User: What surface does this minibinder cover on its target, a GNAT-family acetyltransferase from Neolewinella agarilytica?
The target sequence is MVVEKYNTINKIAAFPVEGFKALQQESQLEGYRFLLRLEKDWLNGTNTFSAAGEGLYEVRAQGELVAIGGINTDPYGASAADGRLRRFYVKEAYRRKGVGKMLVDFILQQHAANFERVSLYTGELAAGAFYVRCGFEKVLGEEKVSHRIELNS
The starting binder, 69 residues long, is MPLFRQLTRSQRRRFMREAIEQGRQQGLTAAEVFLRLWDENDDFDENDFKYIPNLTPEDLRILRRALAQ

This is the structural model for those sequences.
Amino acid sequence: MVVEKYNTINKIAAFPVEGFKALQQESQLEGYRFLLRLEKDWLNGTNTFSAAGEGLYEVRAQGELVAIGGINTDPYGASAADGRLRRFYVKEAYRRKGVGKMLVDFILQQHAANFERVSLYTGELAAGAFYVRCGFEKVLGEEKVSHRIELNS
Amino acid sequence: MPLFRQLTRSQRRRFMREAIEQGRQQGLTAAEVFLRLWDENDDFDENDFKYIPNLTPEDLRILRRALAQ
Repeated sequence: MVVEKYNTINKIAAFPVEGFKALQQESQLEGYRFLLRLEKDWLNGTNTFSAAGEGLYEVRAQGELVAIGGINTDPYGASAADGRLRRFYVKEAYRRKGVGKMLVDFILQQHAANFERVSLYTGELAAGAFYVRCGFEKVLGEEKVSHRIELNS
Repeated sequence: MPLFRQLTRSQRRRFMREAIEQGRQQGLTAAEVFLRLWDENDDFDENDFKYIPNLTPEDLRILRRALAQ
């Protein structure tokens, strides 16, 4: 697959979006379940990424859904100024082509005014290295946080 | 099913122990049992596997991969 010189990033306002089922199925084959949780929580209203400072985004290449990712107010955080990056998945064929970093950078830039810090959890070394390249620092000794970024406005 | 998040800590551990034992009688690993509970119920969050006693390193790796993010 040739890397596109342009991709579109759109805020998701209604769910599911075109192509989501295929992305969800790919992620399940890799052992991930959080895209199933994303769909369930949206459809039952428990998390539609709609509180102040929240958002869910898609990336499309030539109309094809190739990545999804969002930001919530951190449910484990000390205050509304704590965000959490959630539900982040890049289609396998589009990995290591800058799509993931572009989406993370976009989300952090769009939501910088809402959060003083953003946390996430991954136990996977490759995913951890990716987030360090996005500017996150590895965090040790916290059950629910593997990486965090402090945001400067 | 009773709301899991309404249970005390000890009741949560008992619930998980019983679920894991029942699943083991059916040939399921602890990770497989929790993922079914997670998939089928709104009442579990991604860290509730901590109530499962004696998780193997492999079960933990599978759960952390599946549920984080």

Expert: Mostly one target helix and its approach, from Glu30 to Asn44: the basic residues Arg33, Arg37 and Lys40, with the nonpolar Phe34 and Leu36 among them. Around it lie strand residues Arg84 to Arg86 and loops carrying Tyr76, Arg87, Tyr121, Glu124, Glu143 and Lys144. The binder reaches these with its second helix, the loop after it, the start of its third helix, and its fourth helix and tail. Everything said here about binding, structures and outcomes alike, is computed rather than measured.

User: The first step pairs E46A with A66I. In the binder's loop, Glu46 hydrogen-bonds to the target's Tyr76 and forms a salt bridge with Arg86. On the fourth helix, Ala66 sits against Arg33, backbone bonded to backbone. Is the double variant better, worse, or the same as the current lead?

Expert: Worse, by prediction, so the starting design remains the current lead. The model finds no reliable placement for the variant, so its new contacts can't be read. One likely factor is that alanine has no charge to offer Arg86.

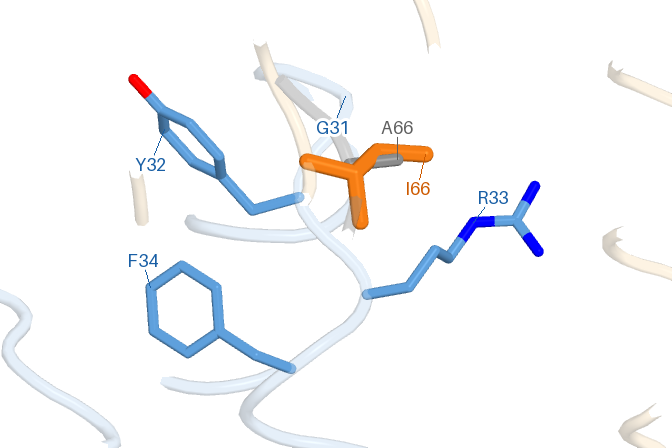
Close-up of A66I laid onto the earlier design's pose, with the old side chain gray, the new one orange, and target residues Gly31, Tyr32, Arg33 and Phe34 blue. Dashes in these pictures mark polar contacts in a single prediction; the description keeps to bonds found in a majority of the models.

User: Next, A19K and D42P. The binder's Ala19, on its first helix, has no lasting contact with the target. Asp42, in the loop after helix two, pairs with the target's Lys40 and hydrogen-bonds to Asn44. Is this variant worth synthesizing if the goal is tighter binding?

Expert: Probably not; predicted binding looks about the same, and the current lead stays. Lys19 still touches nothing lasting. Pro42 gives up the salt bridge, but its backbone now hydrogen-bonds to the target's Arg37, and the binder's Trp38 gains contact with Arg33. Those gains may offset the loss.

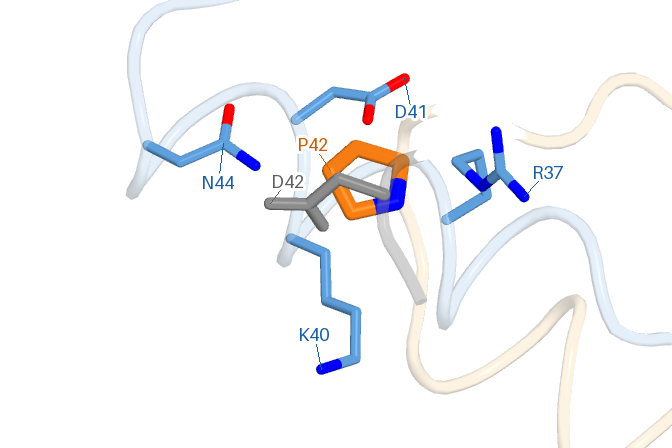
Close-up of D42P, with target residues Arg37, Lys40, Asp41 and Asn44.

User: Now P53M, A68L and Q69N. The binder's Pro53 has no steady contact, and Ala68 only grazes the target near Phe34 and Tyr121. Gln69, at the tail, lies against Phe34, hydrogen-bonds to Tyr131, and shares backbone bonds with Arg87. Would you expect this to loosen the hold on the target?

Expert: No, the hold is predicted to tighten, and this triple variant becomes the current lead. Leu68 now rests on the target's Tyr121. Asn69 stays against Phe34, and its side chain hydrogen-bonds to the backbone of Arg87 and Phe88, though the Tyr131 bond is gone. Asparagine keeps the amide that makes such bonds possible, but the contacts don't show which mutation helps.

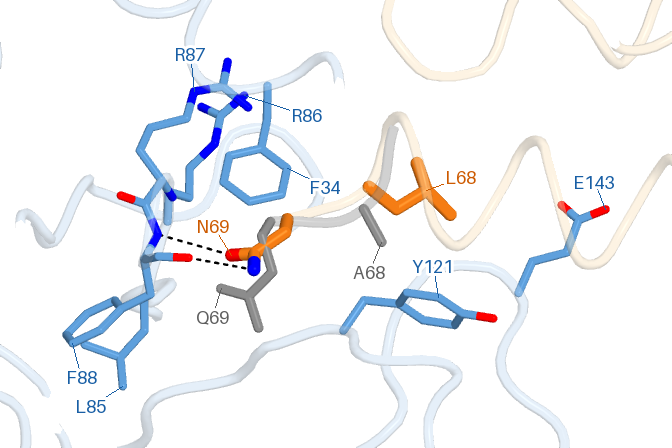
Close-up of Q69N and A68L, with target residues Phe34, Leu85, Arg86, Arg87, Phe88, Tyr121 and Glu143.

User: The next step is N47F with R64E. Asn47, at the start of the binder's third helix, touches the target's Lys144. Arg64, on the fourth helix, lies against Tyr121 and Glu143. What is the expected affinity change?

Expert: An increase, so the pair is carried forward as the current lead. Phe47 reaches the target's Tyr76 and Tyr121 as well as Lys144, and Glu64 hydrogen-bonds to Tyr121. Phenylalanine probably helps by offering an aromatic, nonpolar surface to the two tyrosines, although R64E isn't tested separately.

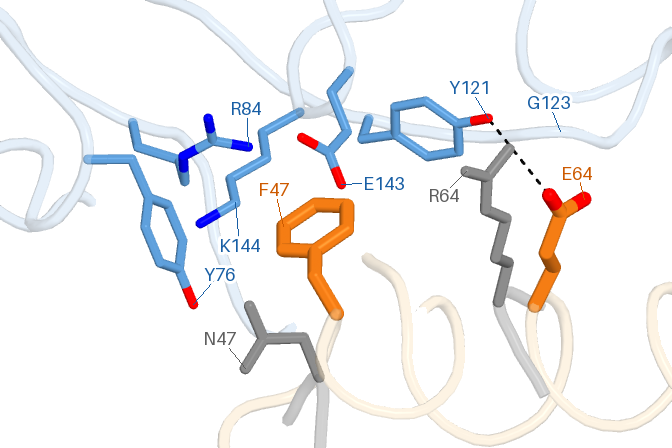
Close-up of N47F and R64E, with target residues Tyr76, Arg84, Tyr121, Gly123, Glu143 and Lys144.

User: Take L35P and L68Y. The binder's Leu35, on helix two, leans on the target's Arg33, and Leu68 rests on Tyr121. Is this variant predicted to be the better binder?

Expert: No, it is predicted to be much worse, and the current lead is kept. No trustworthy pose emerges, so there are no new contacts to describe. Proline fits poorly inside a helix, which may be the trouble at position 35.

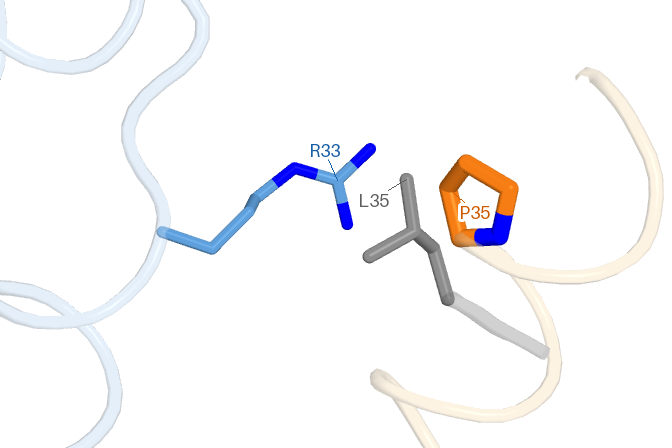
Close-up of L35P laid onto the earlier design's pose, with target residue Arg33.

User: What about D42Y with A66V? The binder's Asp42 has its salt bridge with the target's Lys40. Ala66 sits on Arg33 and shares backbone hydrogen bonds with Arg33 and Phe34. Better, worse, or the same as the current lead?

Expert: Worse, according to the predictions; the current lead is unchanged. Tyr42 lies on Lys40 and its backbone bonds to Arg37. Val66 touches the target's Gly31 and Arg33 but loses the backbone bond to Phe34. The larger valine may crowd that close backbone contact.

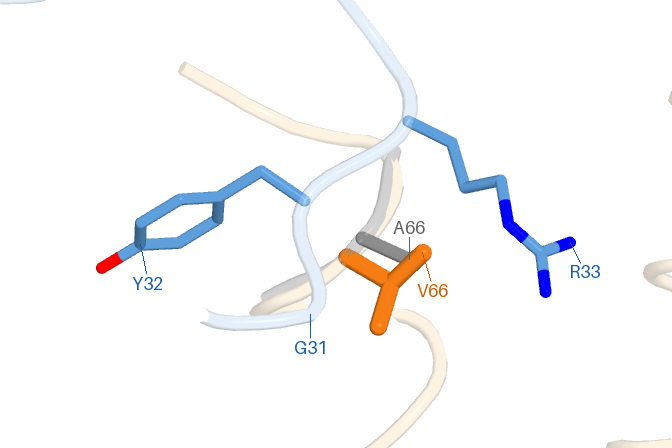
Close-up of A66V, with target residues Gly31, Tyr32 and Arg33.

User: Now a single mutation, D39V. On the binder's helix two, Asp39 makes a salt bridge with the target's Arg33 and a backbone hydrogen bond to Lys40. Is it worth synthesizing for tighter binding?

Expert: Yes, likely worth it: binding is predicted to improve, and D39V joins the current lead. Val39 gives up both bonds and settles against the target's Leu36. Elsewhere the binder's Trp38 gains contact with Phe34, and Asp45 bonds to Tyr76. A nonpolar side chain probably suits Leu36 better than a charged one, and here the mutation stands alone.

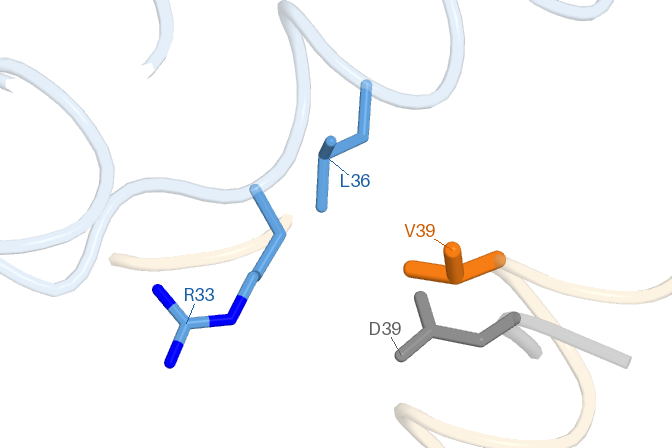
Close-up of D39V, with target residues Arg33 and Leu36.

User: Next come W38D and F47Q. The binder's Trp38 covers the target's Arg33, Phe34 and Arg37, with a backbone bond to Arg37. Phe47 touches Tyr76, Tyr121 and Lys144. Would you expect this to loosen the hold?

Expert: Yes, the predicted loss is large, and the current lead stays. The variant has no dependable modelled position. Both mutations swap a broad aromatic surface for a smaller polar one, which probably costs contact, though their shares can't be separated.

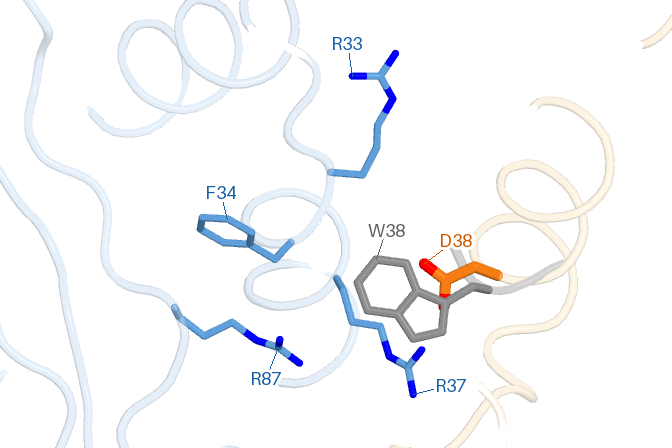
Close-up of W38D laid onto the earlier design's pose, with target residues Arg33, Phe34, Arg37 and Arg87.

User: Consider F44E with A66P. The binder's Phe44, in the loop, makes a backbone hydrogen bond to the target's Arg37. Ala66 still sits on Arg33, with backbone bonds to Arg33 and Phe34. What is the expected affinity change?

Expert: A large decrease, so neither mutation is carried forward. The model can't place this variant with any confidence. Proline within the fourth helix is a plausible cause, but F44E may contribute.

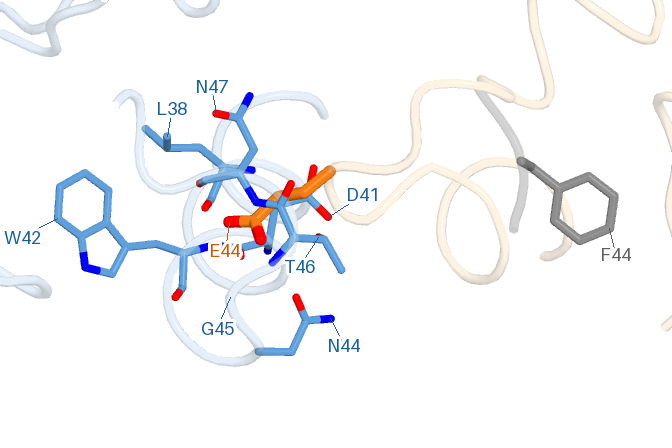
Close-up of F44E laid onto the earlier design's pose, with target residues Leu38, Asp41, Trp42, Asn44, Gly45, Thr46 and Asn47.

User: And E40R with D45E? The binder's Glu40, on helix two, lies near the target's Lys40 with only slight contact. Asp45, in the loop, hydrogen-bonds to Tyr76 and rests against it. Is this predicted to be the better binder?

Expert: No, it is predicted to be far worse, and the current lead holds. Again the pose is too uncertain to read. Arg40 would put positive charge near the target's Lys40, so repulsion is a reasonable suspicion.

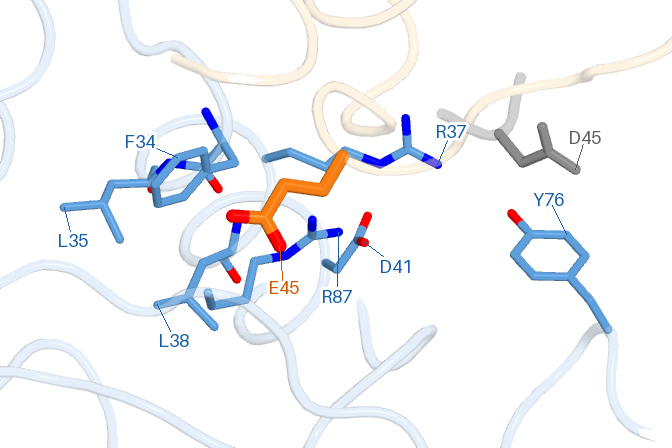
Close-up of D45E laid onto the earlier design's pose, with target residues Phe34, Leu35, Arg37, Leu38, Asp41, Tyr76 and Arg87.

User: Then N41R and L67W. The binder's Asn41, in the loop, lightly meets the target's Arg37 and Lys40. Leu67, on helix four, has similarly slight contact with Phe34 and Arg87. Better, worse, or the same?

Expert: Much worse, by prediction; the current lead stands. Arg41 gains a backbone hydrogen bond to Lys40, while Trp67 has the same faint contacts as leucine. Added positive charge near Arg37 and Lys40 may hurt, but the contacts alone don't explain so large a drop.

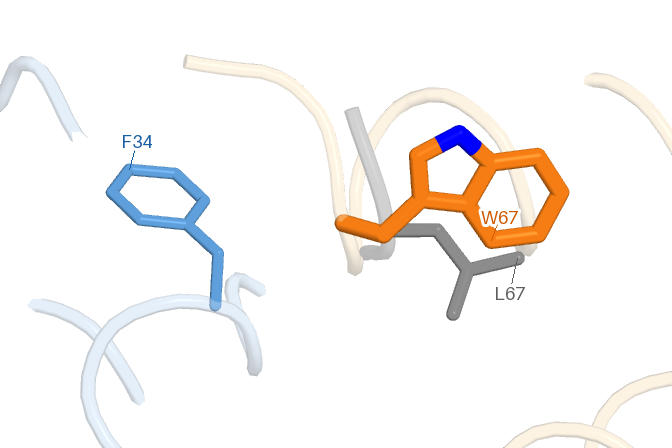
Close-up of L67W, with target residue Phe34.

User: The next step is R65K with L68G. The binder's Arg65, on helix four, hydrogen-bonds to the backbone of the target's Glu30, lies along Tyr32, and pairs with Glu124. Leu68 rests on Tyr121. Is it worth synthesizing?

Expert: Yes, likely so: tighter binding is predicted, and the pair enters the current lead. Lys65 keeps the bond to Glu30's backbone and its contact with Tyr32 and Glu124, though without a clear salt bridge. Gly68 only skims Phe34 and Tyr121. Lysine preserves the positive charge near Glu124, but the contacts don't account for the gain.

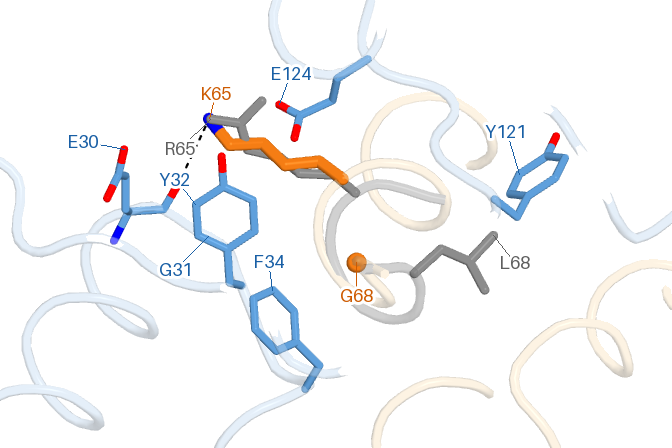
Close-up of R65K and L68G, with target residues Glu30, Gly31, Tyr32, Phe34, Tyr121 and Glu124.

User: Now F44Y and F47L. The binder's Phe44 has its backbone bond to the target's Arg37, and Phe47 touches Tyr76, Tyr121 and Lys144. Would this loosen the hold?

Expert: Yes, it is predicted to loosen, and the current lead remains. Tyr44 keeps the backbone bond and Leu47 keeps all three neighbors, but the binder's Asp42 loses its bond to Asn44 and Glu46 its bond to Tyr76. Leucine's lack of an aromatic ring beside the tyrosines may matter, though F44Y could share the blame.

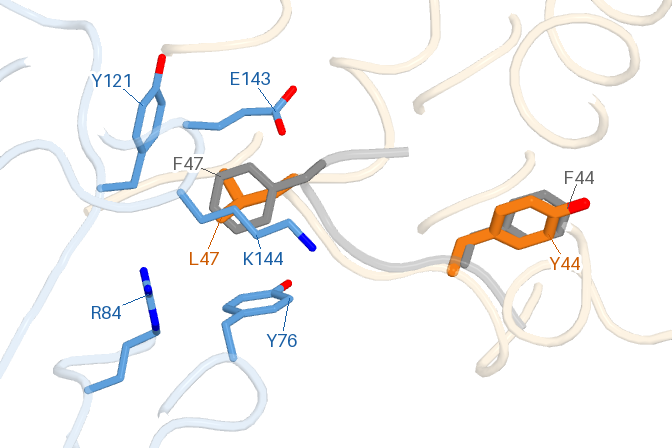
Close-up of F47L and F44Y, with target residues Tyr76, Arg84, Tyr121, Glu143 and Lys144.

User: Try K65P with L67W. The binder's Lys65 bonds to the backbone of the target's Glu30 and lies against Tyr32 and Glu124. Leu67 has its slight contact with Phe34 and Arg87. What is the expected affinity change?

Expert: A large decrease; the current lead is kept. No pose is firm enough to interpret. Proline would both strain the helix and remove lysine's charge, a likely but unisolated cause.

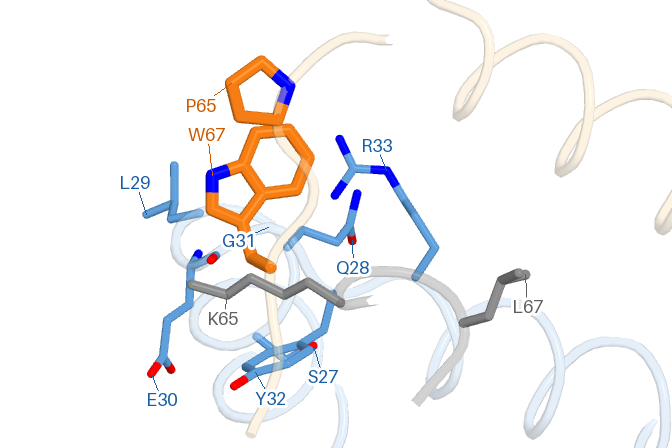
Close-up of K65P laid onto the earlier design's pose, with L67W also in the variant and target residues Ser27, Gln28, Leu29, Glu30, Gly31, Tyr32 and Arg33.

User: Next is N54D alone. The binder's Asn54 sits in the loop before helix four, without lasting contact with the target. Is the variant predicted to be the better binder?

Expert: No, it is predicted to be comparable, so the current lead doesn't change. Asp54 makes no lasting contact either, which probably explains the small effect.

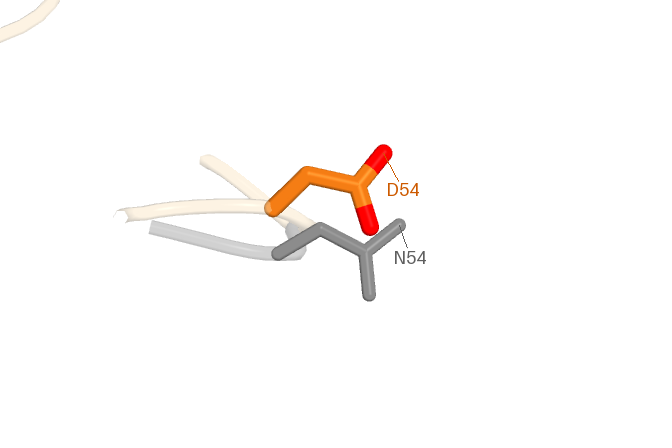
Close-up of N54D, with no target residue close enough to be drawn.

User: Now D42S with L67M. The binder's Asp42 pairs with the target's Lys40 and bonds to Asn44, but also sits near the like-charged Asp41. Leu67 is still only in slight contact with Phe34 and Arg87. Better, worse, or the same?

Expert: Better, by prediction, and both mutations enter the current lead. Ser42 hydrogen-bonds to the target's Asp41, Asn44 and Thr46, with a backbone bond to Arg37. Met67 touches no more than leucine did. Serine is small, polar and uncharged, so it probably eases the repulsion from Asp41, though L67M isn't separated out.

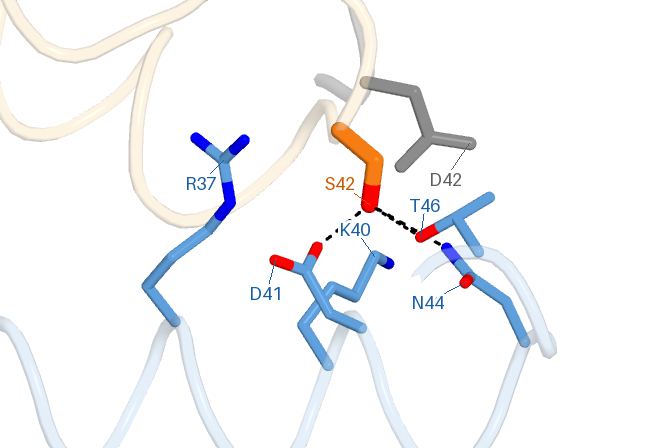
Close-up of D42S, with target residues Arg37, Lys40, Asp41, Asn44 and Thr46.

User: Next, E46M, E64K and A66K together. The binder's Glu46 bonds to the target's Tyr76 and pairs with Arg86. Glu64 bonds to Tyr121 and touches Gly123. Ala66 has its backbone bonds to Arg33 and Phe34. Is this worth synthesizing?

Expert: No, it probably binds far worse, and the current lead stays. Met46 touches only Tyr121. Lys64 keeps its bond to Tyr121 but leaves Gly123. Lys66 bonds to the backbone of Gly31 yet loses the bond to Phe34. The likely problem is charge: Arg86 loses its acidic partner, and Lys66 sits close to Arg33.

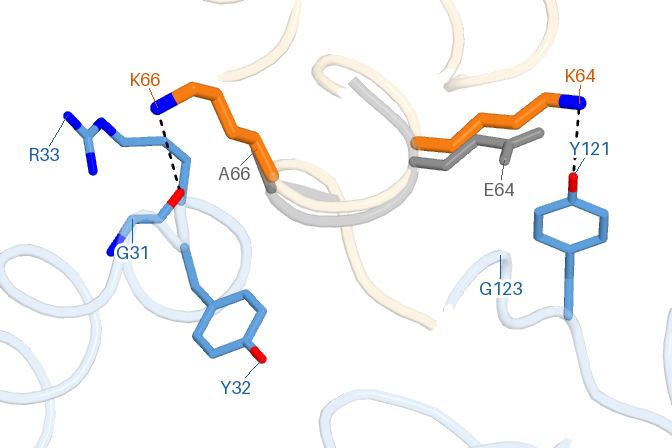
Close-up of A66K and E64K, with target residues Gly31, Tyr32, Arg33, Tyr121 and Gly123.

User: And K65R with N69Q? The binder's Lys65 holds the backbone of the target's Glu30 and lies by Tyr32 and Glu124. Asn69 shares backbone bonds with Arg87, bonds to Tyr131 and touches Leu120. Would this loosen the hold?

Expert: No, the hold is predicted to be about the same, and the current lead is unchanged. Arg65 adds a bond to Tyr32 and a salt bridge with Glu124, while Gln69 keeps Tyr131 but loses Arg87 and Leu120. These gains and losses may roughly cancel.

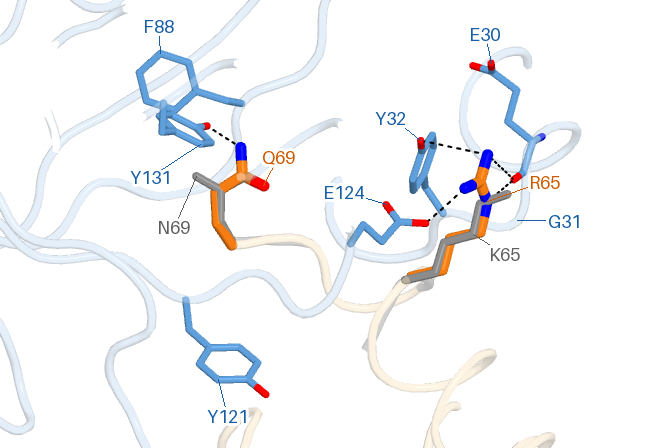
Close-up of N69Q and K65R, with target residues Glu30, Gly31, Tyr32, Phe88, Tyr121, Glu124 and Tyr131.

User: Which design stands at the end, and what does this target want from a binder?

Expert: The best is the lead set by D42S and L67M, predicted to bind far better than the start.
The final sequence is MPLFRQLTRSQRRRFMREAIEQGRQQGLTAAEVFLRLWVENSDFDEFDFKYIMNLTPEDLRILEKAMGN

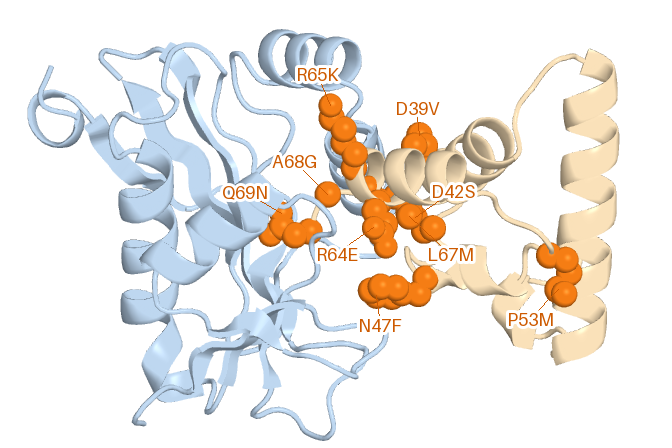
The whole final complex, with the target pale blue, the binder pale orange, and the side chains that differ from the start shown as orange spheres.

For the target's central helix, the predictions favor tryptophan at binder position 38, over Arg33, Phe34 and Arg37, and a nonpolar residue at 39, beside Leu36. Only the change at 39 is clearly isolated. Position 42 favors a small, neutral, polar side chain such as serine, though proline and aspartate rank alike in an earlier background.

Toward Tyr76, Arg86 and Tyr121, they favor aspartate at 45, glutamate at 46 and phenylalanine at 47. Glutamate at 64 also fits. On helix four, position 65 wants a positive charge, and lysine and arginine look interchangeable. Position 66 wants alanine: isoleucine, valine, proline and lysine all appear in losing variants, though never alone. At 69, asparagine or glutamine serves. Position 68 is tolerant, since both leucine and glycine appear in improved designs.

What to avoid is proline within the helices, extra positive charge facing Arg33, Arg37 and Lys40, and loss of the acid facing Arg86. Tryptophan at 67 is also suspect. Most of these mutations came in combination, so these are leanings, not proofs.